Scientist: The target is a CRM domain-containing protein from Desulfurococcaceae, possibly just one domain: MRKKERKVGEVLSEPARVRLGKNGINENVLNEIKRHLDEEKIIKVKVLKSLIKMGYEVNQVAEEVASALNAEIIDVRGHTFTLRSKPKRS

The starting antibody Fv is: VH: QVQLQQWGAGLLKPSETLSLTCGVYGESVRRSLRSWVRQPPGKRLEWIGEINLKGNPTYHPSLKSRVTISLDMSKNQFSLNLTSVTAADTAVYFCARSDLFIGMALDPWGQGTLVTVSS VL: DIQMTQSPSFVSASVGDRVTITCRASQGIPNNLAWYQQKPGKAPKLVIYAASKLASGVPSRFSGSGSGTEFTLTISSLQPEDFATYYCQHFDGLYSFGQGTKLEIK

All structures and mutation effects here are inferred from computational predictions, not measured.

Numbering each chain sequentially, the first round is heavy-chain K54R. What happens?

Colleague: The lysine rests against target G55. Arginine underperforms in silico. It keeps that contact and hydrogen-bonds to the target I52 backbone, but heavy-chain I102 loses its backbone bond to target I25, which may outweigh the gain.

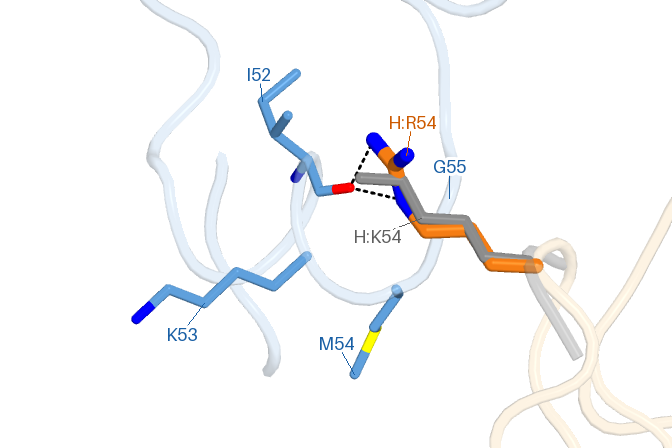
Heavy-chain K54R near target I52 and G55, with the old side chain gray, the new orange and target residues blue. The close-ups each come from a single predicted structure, whose polar contacts are dashed; a bond that most other predictions lack is treated as absent in the text.

Scientist: What about heavy-chain L100N+I102W with light-chain N31D?

Colleague: Both heavy-chain residues make backbone hydrogen bonds to target I25, and the leucine also touches G24, L51 and Y56. Light-chain N31 has no steady partner. The calculation strongly disfavors the combination and yields no reliable pose, leaving the cause unclear.

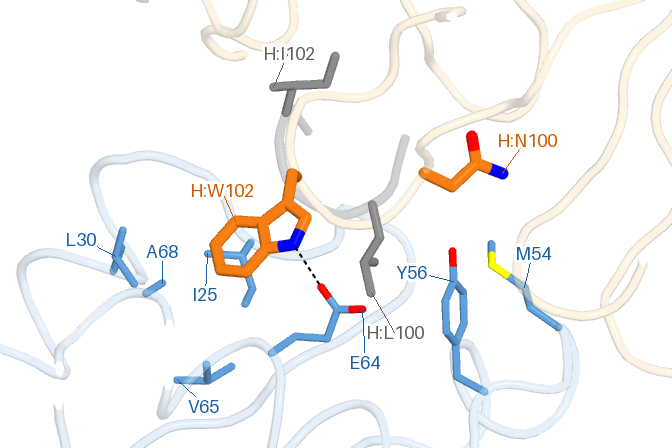
Heavy-chain L100N+I102W near target I25, Y56 and E64.

Scientist: And heavy-chain L100G alone, removing that leucine side chain?

Colleague: It is predicted to destabilize the complex greatly. Again no dependable placement emerges, suggesting that leucine is a hydrophobic anchor.

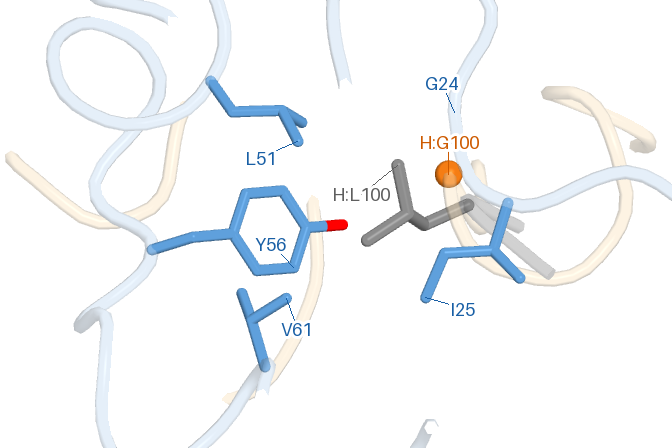
Heavy-chain L100G near target I25, L51 and Y56.

Scientist: What does heavy-chain M104F do?

Colleague: Methionine only grazes target K22, N23 and G24. Phenylalanine outperforms it in silico, so this design becomes the incumbent, the basis for further mutations. The ring lies against those loop residues plus target L51, M54 and Y56, probably filling space that methionine leaves open.

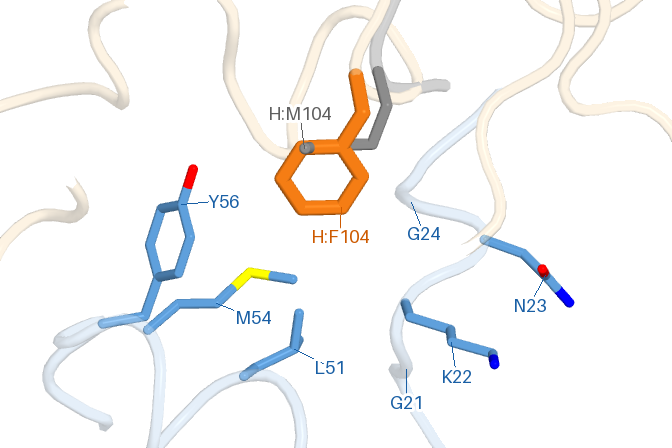
Heavy-chain M104F near target K22, N23, M54 and Y56.

Scientist: How about light-chain K53F?

Colleague: This lysine just brushes target E27. The mutation is predicted to stabilize the complex and is kept. Phenylalanine covers target N26, E27 and N28, so a broad, flat surface may suit this polar patch better than a flexible charge.

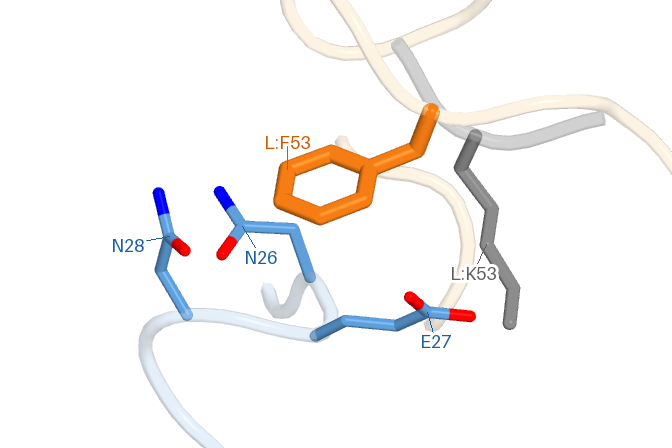
Light-chain K53F beside target N26, E27 and N28.

Scientist: Next is heavy-chain S98E+D99S+I102Y. Where do those sit?

Colleague: Serine skims target Y56, aspartate has no steady contact, and isoleucine skims target I25. The calculation favors the trio, which joins the incumbent. Their own contacts hardly change, though heavy-chain R31 gains target Q60 and heavy-chain L33 regains target M54. The benefit may be indirect, and no single mutation can be credited.

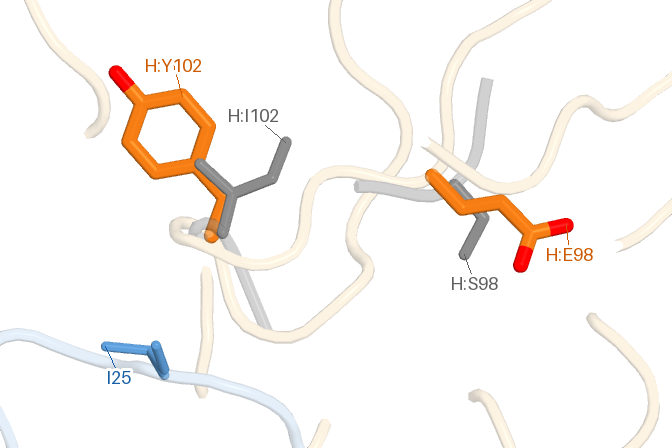
Heavy-chain S98E+I102Y with target I25.

Scientist: What of heavy-chain F101W with light-chain N32Q+F53G?

Colleague: Heavy-chain F101 nestles among target I25, L30, E64, V65 and A68. Light-chain N32 grazes target N23, and light-chain F53 covers target N26 to N28. This set underperforms in silico. Tryptophan adds a hydrogen bond to target E64 and glutamine meets N23 more fully, but glycine only brushes E27. Losing the light-chain ring plausibly outweighs those gains.

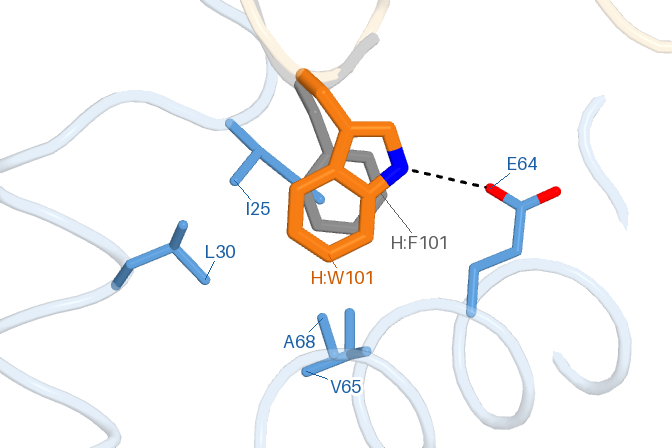
Heavy-chain F101W among target I25, L30, E64, V65 and A68.

Scientist: Heavy-chain F104 spans the target's K22 loop and L51, M54 and Y56. What follows from F104W?

Colleague: A large predicted destabilization. Tryptophan keeps those partners and hydrogen-bonds to the target K22 backbone, yet heavy-chain L100 loses target L51 and light-chain F53 loses target N26. The bigger ring may disturb the surrounding fit.

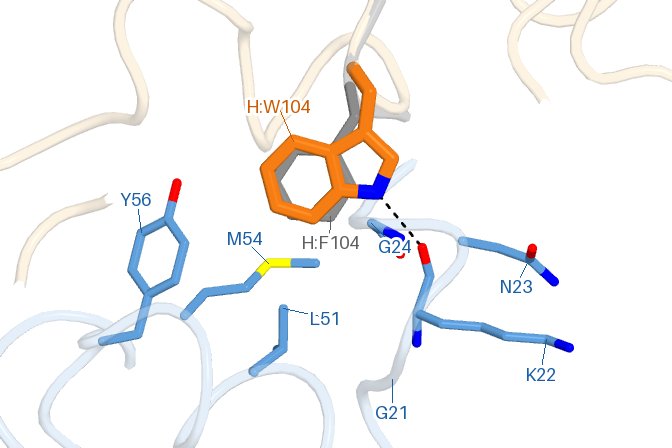
Heavy-chain F104W near target K22, L51 and Y56.

Scientist: And heavy-chain L100V, where leucine meets target G24, I25, L51 and Y56?

Colleague: Valine underperforms badly in silico, with no trustworthy pose. Hydrophobicity alone seems insufficient, as a shorter side chain branching close to the backbone may not fill the site.

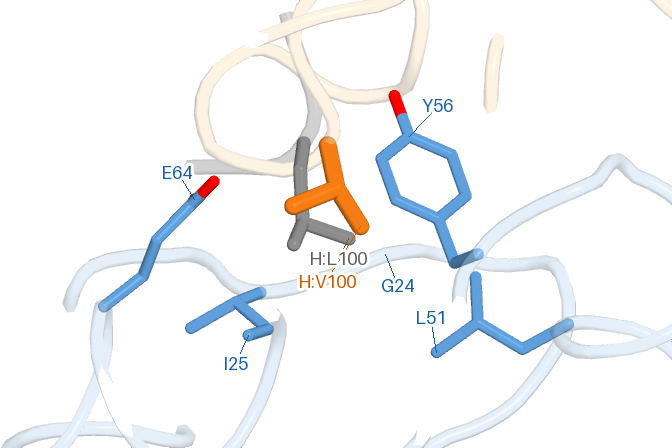
Heavy-chain L100V near target I25, L51 and Y56.

Scientist: How does heavy-chain F104M with light-chain S52N+F53N fare?

Colleague: The rings cover the target's K22 and N26 patches, respectively, while the serine has no regular partner. The calculation disfavors this round. Methionine loses target K22 and L51. Light-chain N52 stays unengaged, and light-chain N53 bonds to the target E27 backbone but gives up N26 and N28. Reduced coverage is the likely cost.

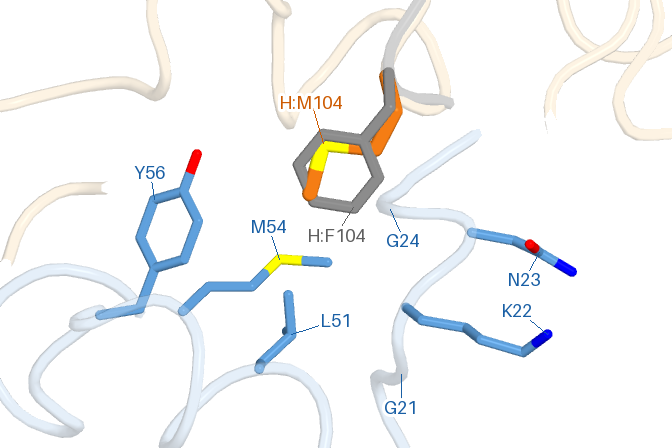
Heavy-chain F104M near target K22, N23, L51 and M54.

Scientist: What about heavy-chain K54D+L100Y with light-chain N31S?

Colleague: Lysine touches target G55, leucine occupies the site by target I25, and asparagine has no lasting contact. Together the mutations are predicted to destabilize the complex severely. Aspartate sits near the like charge of target E57, while tyrosine reaches target L20 and V61 and adds hydrogen bonds. The pose shifts, and heavy-chain R31 loses its salt bridge to target E64. Repulsion, bulk or both could be responsible.

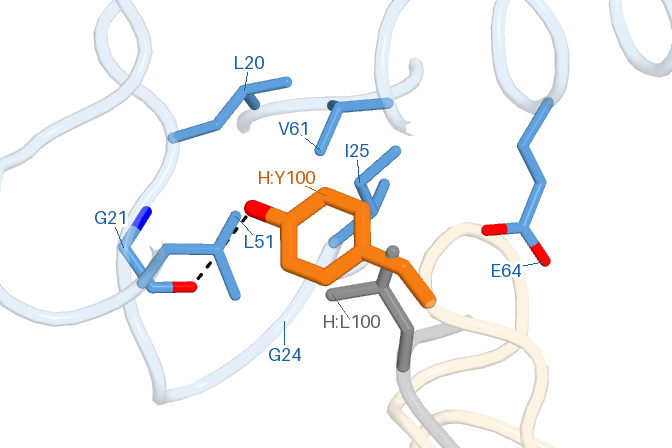
Heavy-chain L100Y near target L20, G21, I25 and V61.

Scientist: And heavy-chain L53P+K54R with light-chain F53K?

Colleague: Heavy-chain L53 shares a backbone hydrogen bond with target M54 and leans on G55 and Y56. The neighboring lysine touches target G55, and the light-chain ring covers target N26 to N28. This combination is heavily disfavored by the calculation. Arginine gains a salt bridge to target E57, but proline, which lacks an amide hydrogen, loses the backbone bond, and the light-chain lysine merely grazes target N28. Either loss could matter.

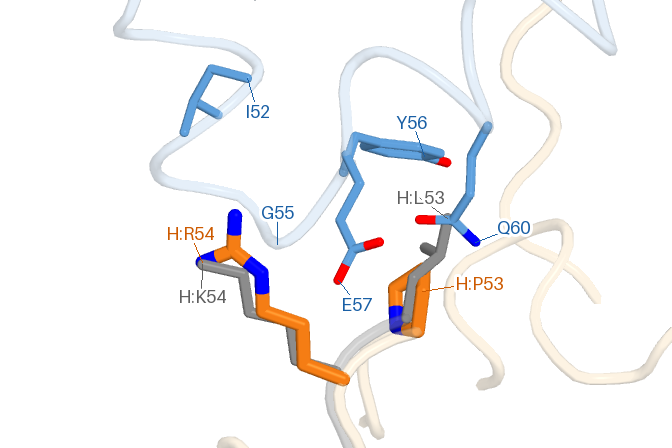
Heavy-chain L53P+K54R near target Y56, E57 and Q60, with the old binder overlaid on the new pose.

Scientist: What if that leucine beside target M54, G55 and Y56 changes alone, as heavy-chain L53F?

Colleague: The design falls far short of the incumbent in silico. The ring lies against target E57 and Q60 instead, and the backbone bond disappears. It probably cannot fit where leucine does.

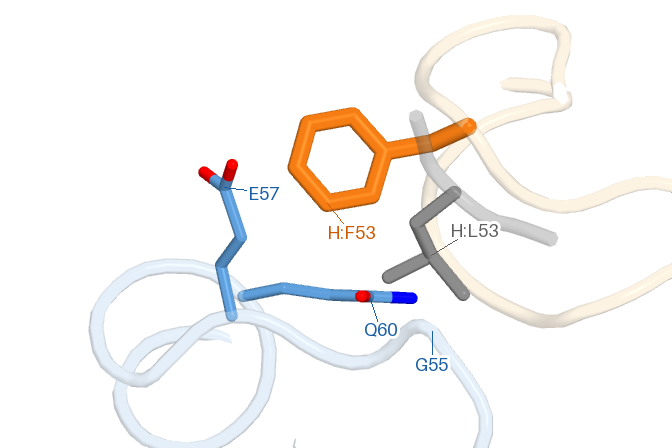
Heavy-chain L53F near target G55, E57 and Q60, with the old binder overlaid on the new pose.

Scientist: What does heavy-chain Y102T do?

Colleague: Tyrosine makes only glancing contact with target I25. Threonine is disfavored by the calculation. Its contact is equally faint, so the contacts don't explain the difference.

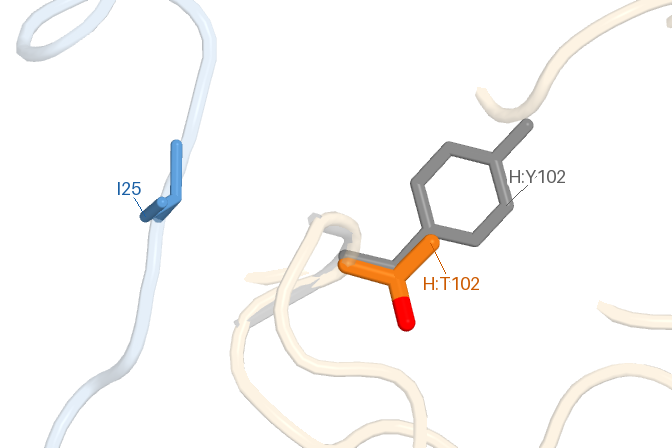
Heavy-chain Y102T beside target I25.

Scientist: How about heavy-chain L33P with light-chain F91Y+L94K?

Colleague: Heavy-chain L33 touches target M54 and Y56, light-chain F91 grazes target K22, and light-chain L94 has no steady partner. The prediction is essentially unchanged, so the incumbent stays. Proline retains only target M54, and neither new light-chain residue engages. Gains elsewhere, including a salt bridge from light-chain D92 to target K22, may offset the lost packing.

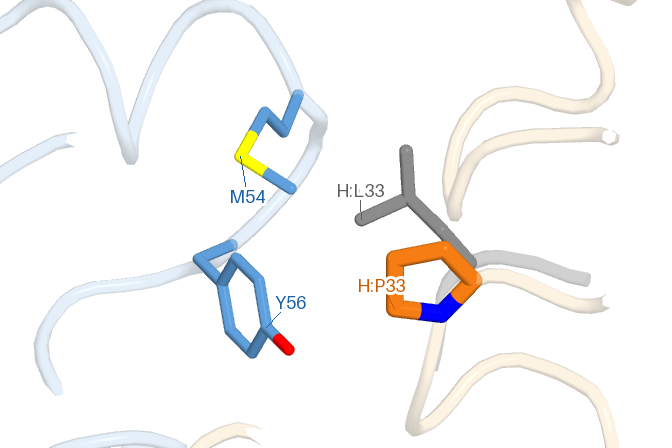
Heavy-chain L33P beside target M54 and Y56.

Scientist: And heavy-chain L100F, in the site lined by target G24, I25, L51 and Y56?

Colleague: Phenylalanine underperforms in silico. It preserves those contacts and the backbone bond and reaches target V61, but heavy-chain R31 loses its packing against target Q60. The extra bulk may be accommodated at a cost nearby.

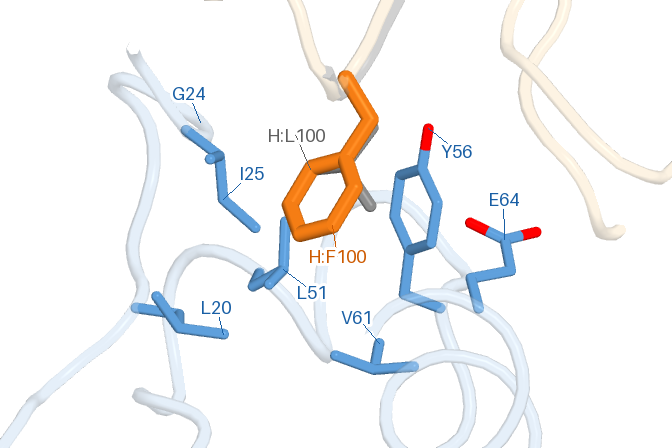
Heavy-chain L100F near target I25, L51, Y56 and V61.

Scientist: What about heavy-chain L53W, replacing the leucine whose backbone bonds to target M54?

Colleague: It is predicted to destabilize the complex sharply. Tryptophan only skims target E57 and Q60, the backbone bond is gone, and heavy-chain N52 and K54 lose target M54 and G55. As with phenylalanine, a large ring seems to dislodge this loop.

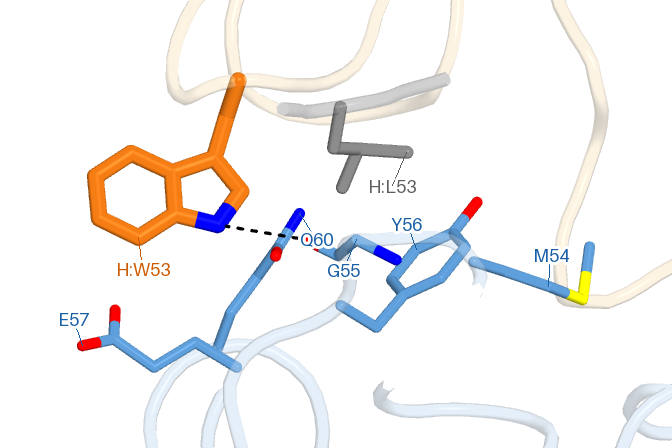
Heavy-chain L53W near target M54, G55, E57 and Q60.

Scientist: Which design comes out best overall?

Colleague: The one carrying heavy-chain S98E+D99S+I102Y+M104F and light-chain K53F. It far outperforms the start in silico, with a confidently predicted interface: VH: QVQLQQWGAGLLKPSETLSLTCGVYGESVRRSLRSWVRQPPGKRLEWIGEINLKGNPTYHPSLKSRVTISLDMSKNQFSLNLTSVTAADTAVYFCARESLFYGFALDPWGQGTLVTVSS VL: DIQMTQSPSFVSASVGDRVTITCRASQGIPNNLAWYQQKPGKAPKLVIYAASFLASGVPSRFSGSGSGTEFTLTISSLQPEDFATYYCQHFDGLYSFGQGTKLEIK

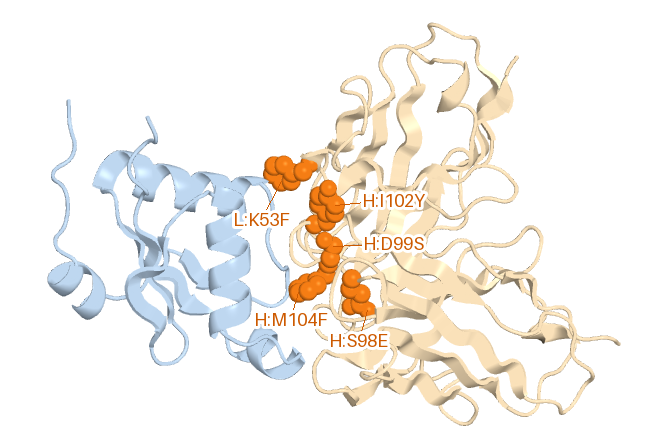
The final complex, with the target pale blue, the binder pale orange and side chains that differ from the start as orange spheres.

Scientist: So what does this target want from a binder?

Colleague: The predictions favor closely fitted hydrophobic side chains around target I25, L51 and Y56. That means leucine at heavy-chain 100 and phenylalanine at heavy-chain 104, with heavy-chain F101 reaching toward target L30 and V65. Backbone bonds from heavy-chain L100 and G103 to target I25 support this core.

Around it, they favor leucine at heavy-chain 53, preserving the backbone bond to target M54, and phenylalanine at light-chain 53 across target N26 to N28. Heavy-chain R31 supplies a salt bridge to target E64, and tyrosine is preferred to threonine at heavy-chain 102.

They argue against shrinking or enlarging heavy-chain L100, aromatic rings at heavy-chain 53, arginine at heavy-chain 54 and tryptophan at heavy-chain 104. In these models, an added hydrogen bond or salt bridge seldom makes up for disturbing the existing fit.